Client: The target is 3-hydroxyacyl-[acyl-carrier-protein] dehydratase from Micrococcaceae.

Target sequence: MSTTLQAGDILSRLPHRHPMVLLDRVEDLNYGKSATGIKNITISDPVLQGHFPNNPVYPGVYMIEASAQLCGLLLGSPAGEDGPVLGYLASVRKFKFVTPVHPGDVLNIQARAGVSHANLADFSVDIKVSGKIVASGSLALARIDPDPST

Starting minibinder: SNYLSELLSGMSDDQKIRLFRKAQNAGLVPSSFLSFAGSIKERVELFEDIVEAEFQYYLEMADQAESEEERQEYKKMASEFFDELERLYNEALN

The two are predicted to dock like this:
């Protein structure tokens, strides 16, 4: 049975605040291994304002952000016992966008953990809409170690 | 296109970081995990990778466009992204 995170669970596990949290739901969460993120693209999203009035296209940079948030959840623990995941997006590599994303699309973001070195964790990401790849790439997150004396 | 590379090649690392911060504040690039503990070089590389990916996004859409009208619209999106980045850079210089 896979772990599913609802929006409230996501808000409690990331350092982001609404509206900066981009994921609507997380499915098939296997901590430290893989997860699927769900993002509904709606016409009312303020990100689309001015981008572009007669042809709304969801910006690629926000797809990278949603992917980074999903990977941050992958670094968490099953019970959320360590509090929000503290870290930063350290690198983006070979991230490519192959199909435009429009209002009405549902992003299926698939993240898989790769090799970790010290405080860096690597991930591969595929983003699909209706089963077709719209973007893919790799990214790395760097953890900020919590103070062990507390 | 080489327009993005030409803009960034004329900038010091400090100027790139200042531009990156302005772009984040304007919502042009993501603000994920905002407290960067990484080196100046790592932050510059991240900024360059993100803006290059976005620029290439619009160029790839233009390459796949099914009509000349759509192709020109995506090329315009690429140029508008670059123009906004350049505007923020010019504002940051003074």
């Amino acid at each position: 049975m896979s772990t599913t995170l609802q929006a409230g669970d996501i808000l409690s596990r990331l350092p982001h605040r609404h509206p900066m949290v981009l994921l609507d739901r997380v499915e098939d969460l296997n901590y430290g291994k893989s997860a699927t993120g769900i993002k509904n693209i709606t016409i009312s999203d303020p990100v689309l304002q001015g981008h572009f009035p007669n042809n709304p296209v969801y910006p690629g940079v926000y797809m990278i952000e949603a992917s980074a948030q999903l990977c941050g959840l992958l670094l968490g623990s099953p019970a959320g016992e360590d509090g929000p995941v503290l870290g930063y997006l350290a690198s983006v590599r070979k991230f490519k966008f192959v199909t435009p994303v429009h209002p009405g699309d549902v992003l299926n973001i698939q993240a898989r953990a790769g090799v970790s070195h010290a405080n860096l964790a690597d991930f591969s990401v595929d983003i699909k809409v209706s089963g077709k790849i719209v973007a893919s790439g790799s990214l790395a997150l760097a953890r900020i170690d919590p103070d062990p004396s507390t | 296109s080489n327009y993005l590379s030409e803009l960034l090649s004329g900038m010091s690392d400090d100027q790139k970081i200042r531009l990156f911060r302005k772009a984040q504040n304007a919502g042009l690039v993501p603000s994920s995990f905002l407290s960067f503990a990484g080196s100046i070089k790592e932050r510059v590389e991240l900024f360059e990778d993100i803006v290059e990916a976005e620029f290439q996004y619009y160029l790839e859409m233009a390459d796949q466009a099914e009509s000349e009208e759509e192709r020109q619209e995506y090329k315009k999106m690429a140029s508008e992204f670059f123009d906004e980045l350049e505007r923020l850079y010019n504002e940051a210089l003074n």

Consultant: All structures and effects on binding described here are computed predictions rather than laboratory measurements.

Client: The first mutant changes binder lysine 16 to glutamine and glutamate 60 to arginine. What happens?

Consultant: Lys16, in helix 2, has no lasting contact with the target, and Glu60, in helix 3, only grazes target Phe97. The modelled interface improves greatly, and this mutant becomes the reference on which further substitutions are made. Gln16 stays uninvolved, while Arg60 lies against target Lys96 and Val98 and hydrogen-bonds to the Phe97 backbone. Binder Ser31 also gains bonds to target Glu65. Arginine's reach may outweigh the like charge of Lys96, though neither substitution is tested alone.

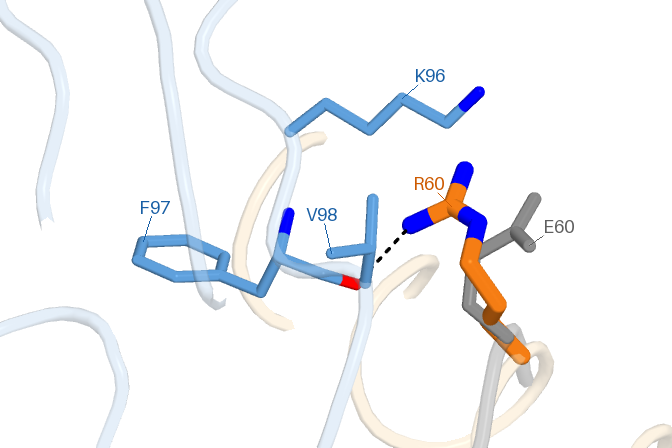
Glutamate 60 to arginine, with the old side chain gray, the new one orange, and target Lys96, Phe97 and Val98 blue. The close-ups each come from a single predicted structure, whose polar contacts are dashed; only those that persist from model to model count as bonds in the text.

Client: What about alanine 53 to aspartate?

Consultant: Ala53, in helix 3, brushes target Phe95 and Phe97. The substitution is predicted to be very damaging. Asp53 presses against Phe95, probably placing a charge that prefers water in nonpolar surroundings.

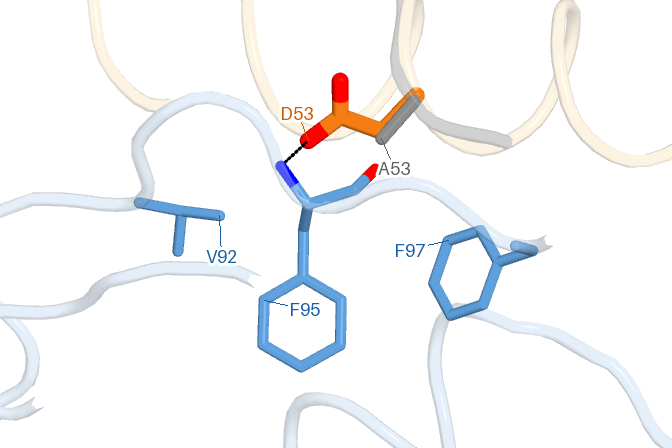
Alanine 53 to aspartate, beside target Val92, Phe95 and Phe97.

Client: And serine 31 to alanine with leucine 34 to glutamine?

Consultant: Both sit in the binder loop before helix 3. Ser31 touches target Pro19 and bonds to Glu65 through both backbone and side chain; Leu34 has no consistent partner. This mutant is expected to be a stronger binder and becomes the reference. Ala31 keeps the backbone bond, binder Gln34 and Arg43 meet target Tyr88, and binder Ser32 pairs backbone to backbone with target Leu89. Together, the substitutions seem to seat the loop better along that strand.

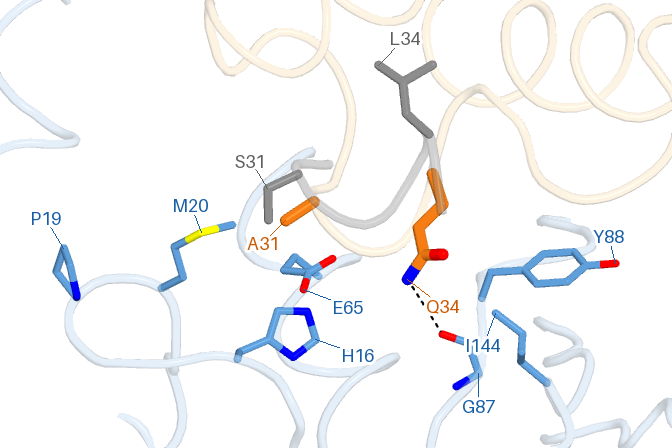
Serine 31 to alanine and leucine 34 to glutamine, with target Pro19, Glu65 and Tyr88.

Client: Suppose we change alanine 31 to serine and serine 32 to glutamate.

Consultant: Both old residues hydrogen-bond to target Glu65, and Ser32 also pairs with target Leu89. The modelled interface deteriorates sharply. Ser31 finds no stable partner, Glu32 only skims target Arg17 and Glu65, and binder Gln34 and Arg43 leave target Tyr88. Repulsion between the glutamates is a plausible contributor.

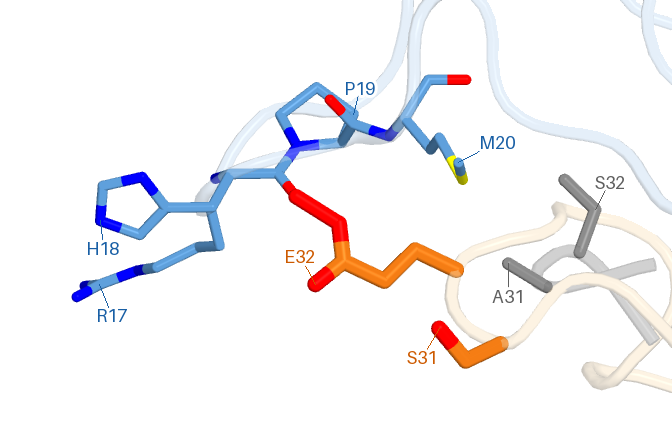
Alanine 31 to serine and serine 32 to glutamate near target Arg17, His18 and Pro19, with the old binder laid onto the new pose.

Client: How does proline 30 to leucine fare?

Consultant: Pro30, in the same loop, nestles among target Val61, Ile64, Glu65 and Leu89. Replacing it is expected to hurt badly. Leu30 touches target Met20, Tyr62 and Glu65, and the loop loses its backbone pairing with Leu89. Proline's compact, rigid ring probably both fits the site and holds the loop in shape.

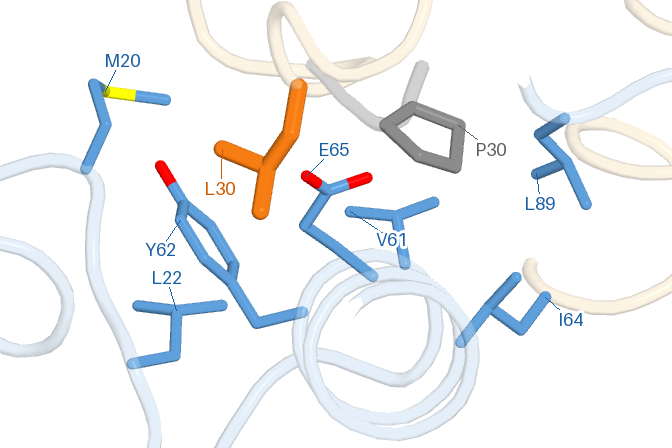
Proline 30 to leucine, among target Met20, Val61, Tyr62, Ile64, Glu65 and Leu89.

Client: What does tyrosine 74 to leucine do?

Consultant: Tyr74, in helix 4, lightly touches target Asn55, Val57, Pro100 and His102. The mutant is far inferior by the score and cannot be placed reliably on the target. Such light contacts do not explain so large an effect.

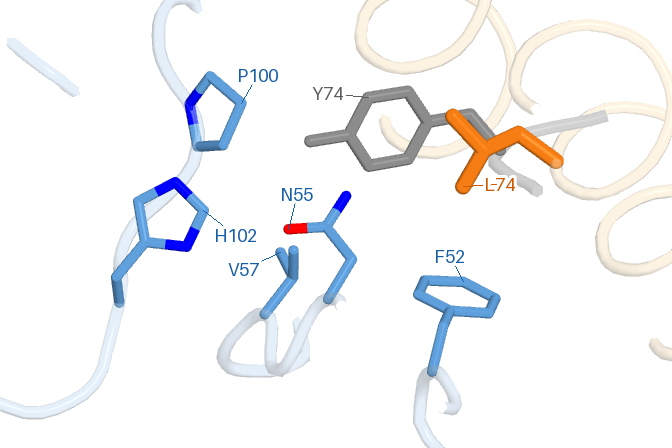
Tyrosine 74 to leucine, near target Asn55, Val57, Pro100 and His102.

Client: And alanine 31 to serine with arginine 60 to glutamate?

Consultant: The Ala31 backbone bonds to target Glu65, while Arg60 contacts target Lys96, Phe97 and Val98. This pair is predicted to be highly damaging. Both new residues make only glancing contact, and the loop's pairing with target Leu89 disappears. A glutamate side chain cannot replace arginine as a donor to the backbone, which may account for part of the loss.

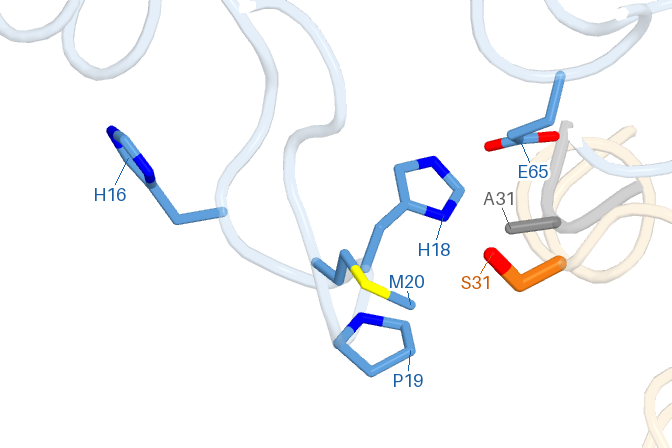
Alanine 31 to serine, beside target His18, Pro19 and Glu65.

Client: What of tyrosine 57 to valine with arginine 87 to lysine?

Consultant: Tyr57, in helix 3, lies among target Val57, Pro59, Gly60, Met63, Phe97 and Pro100 and bonds to the Tyr58 backbone. Binder Arg87, in helix 4, has no regular contact. The mutant is expected to be a much weaker binder. The new valine reaches only Phe97, Lys87 remains uninvolved, and the binder shifts position. The likely cause is that valine can neither fill the ring's space nor supply its hydroxyl.

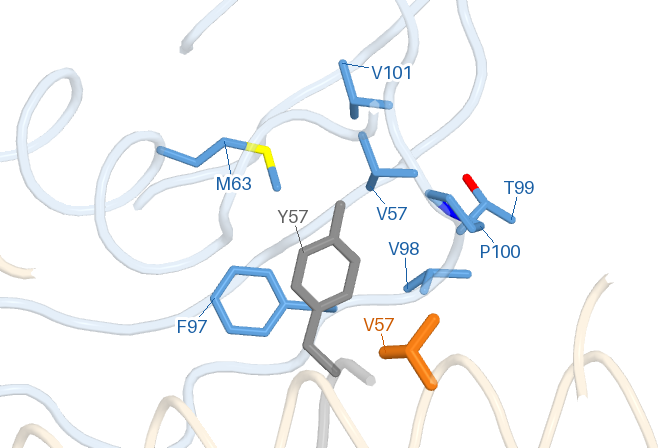
Tyrosine 57 to valine, among target Val57, Met63, Phe97 and Pro100.

Client: How about proline 30 to alanine with methionine 61 to alanine?

Consultant: Pro30 sits against target Val61, Ile64, Glu65 and Leu89; binder Met61, in helix 3, rests on target Val57 and Pro100. Here the modelled interface deteriorates greatly. Ala30 retains only Glu65, and Ala61 only Pro100. Both give up nonpolar contact, so either could be responsible.

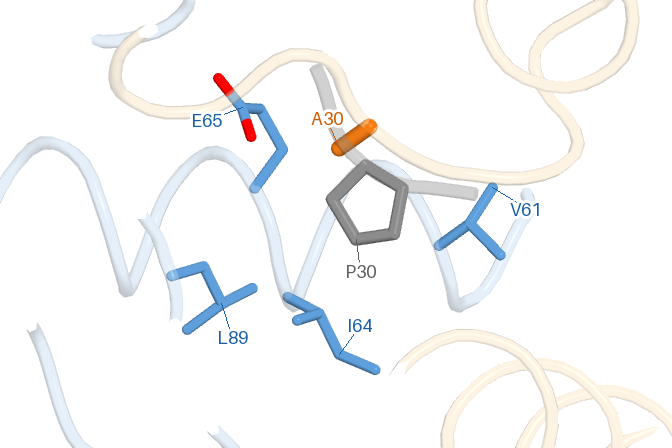
Proline 30 to alanine, with target Val61, Ile64, Glu65 and Leu89.

Client: What follows from glutamate 54 to glutamine and glutamate 73 to aspartate?

Consultant: Glu54, in helix 3, hydrogen-bonds to the backbone of target Gly60 and Val61, and Glu73, in helix 4, to target Asn55. The combination is expected to hurt considerably. Asp73 keeps its bond, but Gln54 loses Gly60. Those backbone groups begin a target helix, where a negative charge is generally favorable, so I suspect the neutral amide is the poorer fit.

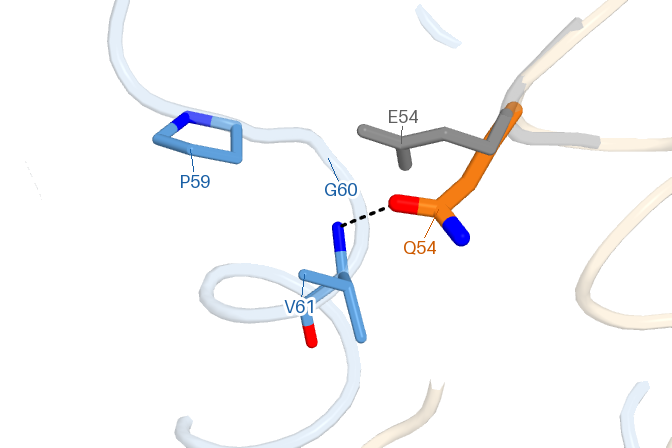
Glutamate 54 to glutamine, beside target Pro59, Gly60 and Val61.

Client: And proline 30 to leucine combined with alanine 37 to threonine?

Consultant: Pro30 occupies its site around target Ile64 and Leu89, and Ala37, further along the binder loop, touches target Tyr88. By the score this mutant is far inferior, with no dependable placement from which to read contacts. Leu30 alone is already predicted to be damaging, so threonine's part is unknown.

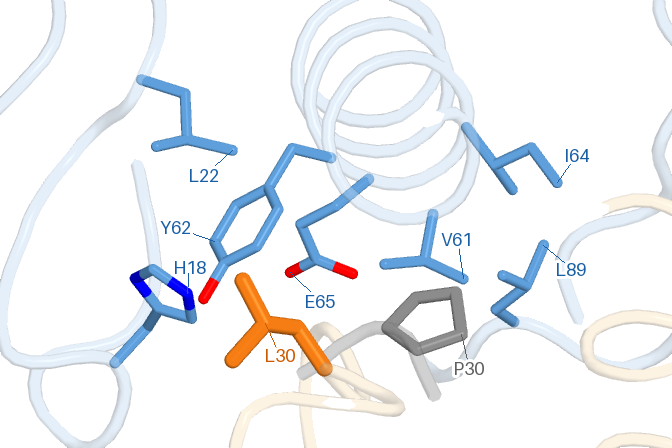
Proline 30 to leucine, near target Val61, Tyr62, Ile64, Glu65 and Leu89.

Client: What about valine 29 to methionine?

Consultant: Val29, in the binder loop, just grazes target Val61. The substitution is predicted to be advantageous, and this mutant becomes the reference. Met29 also just grazes Val61, while binder Pro30 loses touch with that residue, so the contacts leave the gain unexplained.

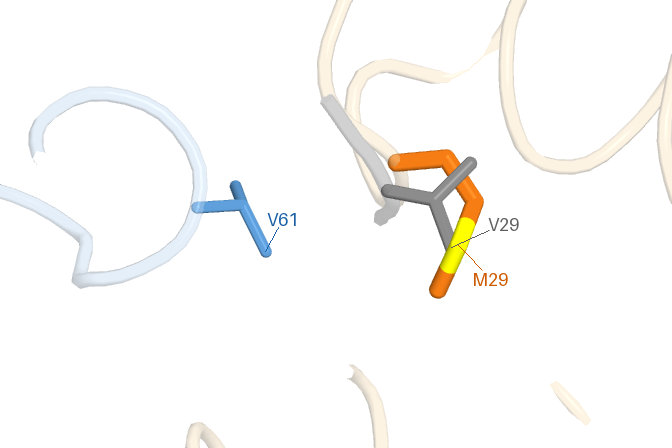
Valine 29 to methionine, beside target Val61.

Client: How do alanine 37 to valine and glutamate 70 to valine fare?

Consultant: Ala37 rests on target Tyr88, and Glu70, in helix 4, brushes target Asn55. This mutant is expected to be a weaker binder. Val37 still meets Tyr88, and Val70 has no lasting partner. The contacts offer little explanation, though valine's poor fit in helices might matter at position 70.

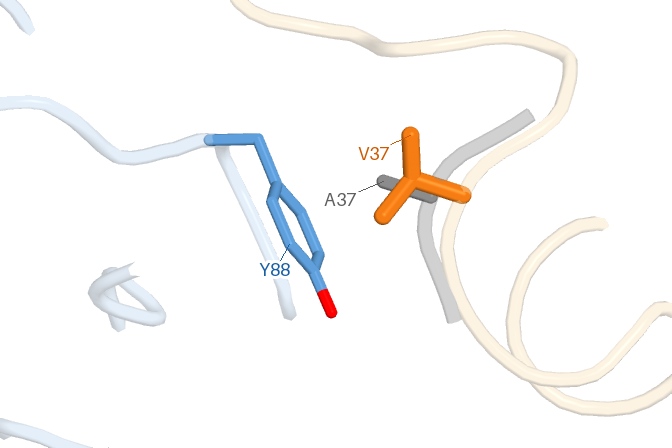
Alanine 37 to valine, beside target Tyr88.

Client: Suppose we change glycine 27 to valine and glutamine 64 to lysine.

Consultant: Gly27, in the binder loop, skims target Val61 and Tyr62; Gln64, in helix 3, bonds to the backbone of target Val98. The modelled interface deteriorates markedly. Lys64 keeps that bond and Val27 meets Tyr62, but binder Arg43 loses its bond to the target Leu89 backbone. The loop may need glycine's flexibility, although the substitutions are not separated.

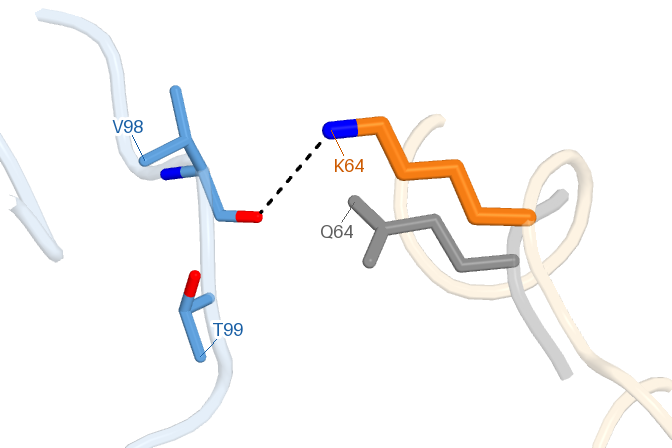
Glutamine 64 to lysine, near target Val98 and Thr99.

Client: What does methionine 61 to tryptophan do?

Consultant: In this reference, Met61 lies along target Val98, Thr99 and Pro100. Tryptophan is predicted to be severely damaging, leaving the binder's position uncertain. Its large, rigid ring may not fit where a flexible methionine does.

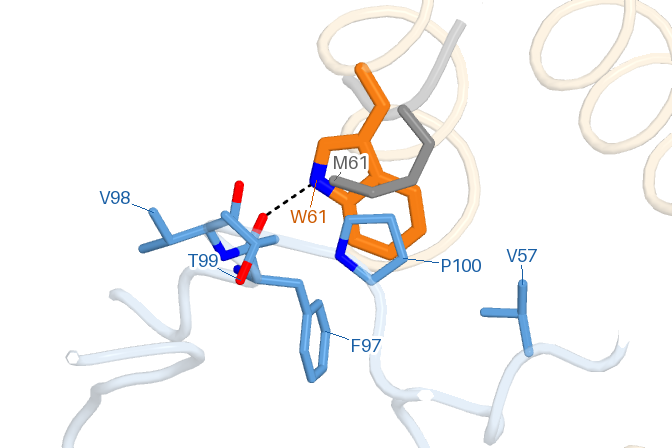
Methionine 61 to tryptophan, with target Val98, Thr99 and Pro100.

Client: And leucine 46 to lysine with tyrosine 74 to phenylalanine?

Consultant: Leu46, in helix 3, covers target Leu89, Ser91 and Val92. Tyr74 now bonds to target Asn55 and touches Val57. The pair is expected to hurt greatly, and no trustworthy arrangement emerges. Putting a charge on a largely nonpolar patch or removing the tyrosine hydroxyl could each contribute.

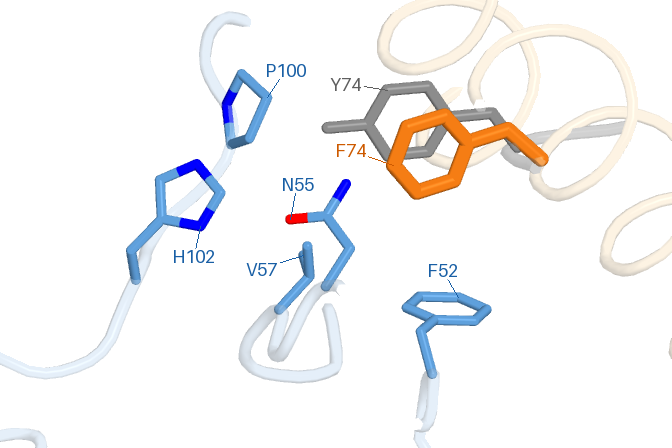
Tyrosine 74 to phenylalanine, near target Phe52, Asn55 and Val57.

Client: What about glycine 38 to alanine with tyrosine 74 to arginine?

Consultant: Gly38, in the binder loop, brushes target Tyr88, while Tyr74 engages target Asn55 and Val57. The mutant is much inferior by the score. Ala38 settles against Tyr88 as binder Gln34 leaves it, and Arg74 only grazes target Pro100. Every mutant lacking Tyr74 fares poorly, suggesting that tyrosine suits this spot, though only leucine is tested alone.

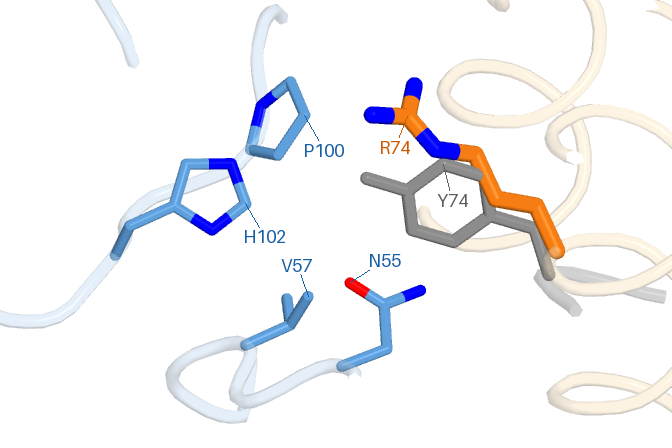
Tyrosine 74 to arginine, near target Asn55, Val57, Pro100 and His102.

Client: How does leucine 28 to tryptophan fare?

Consultant: Leu28, in the binder loop, makes faint contact with target Val61. This mutant is expected to be a far weaker binder. Trp28 touches no more than leucine does, while binder Pro30 loses target Ile64 and binder Ala31 loses target Glu65. The added bulk probably distorts the loop.

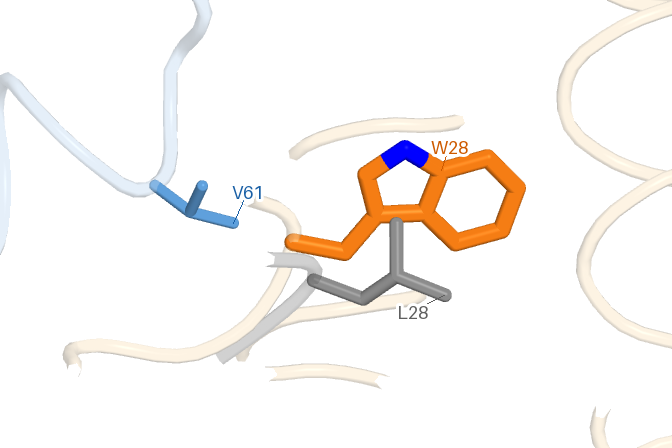
Leucine 28 to tryptophan, beside target Val61.

Client: Which design is best overall?

Consultant: It is the reference carrying lysine 16 to glutamine, valine 29 to methionine, serine 31 to alanine, leucine 34 to glutamine and glutamate 60 to arginine. It is far superior to the start by the score, and its interface is predicted with confidence.

Final sequence: SNYLSELLSGMSDDQQIRLFRKAQNAGLMPASFQSFAGSIKERVELFEDIVEAEFQYYLRMADQAESEEERQEYKKMASEFFDELERLYNEALN

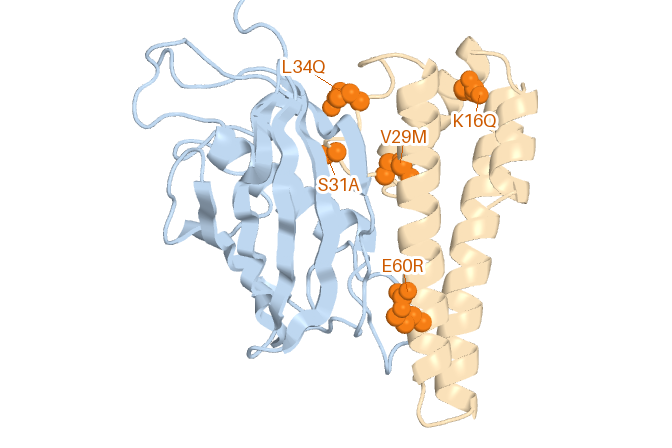
The final complex, with the target pale blue, the binder pale orange and side chains that differ from the start as orange spheres.

Client: So what does this target want from a binder?

Consultant: The predictions favor hydrogen bonds to the target's backbone, surrounded by closely fitted side chains. On binder helix 3, that means an acidic Glu54 at target Gly60 and Val61, an aromatic Tyr57 beside target Met63 and Phe97, and a long donor, Arg60, reaching the Phe97 backbone. Nonpolar Leu46 and flexible Met61 flank them, while Tyr74 on helix 4 meets target Asn55 and Val57.

In the binder loop, they favor methionine at 29, a rigid Pro30, and small Ala31 and Ser32 bonding to target Glu65, with Ser32 also pairing with target Leu89 and Gln34 lying on target Tyr88.

They argue most directly against aspartate at binder position 53, leucine at 30 or 74, and tryptophan at 28 or 61. Paired substitutions also caution, less conclusively, against an acid at 32 or 60, lysine at 46, neutralizing 54 and shrinking 57.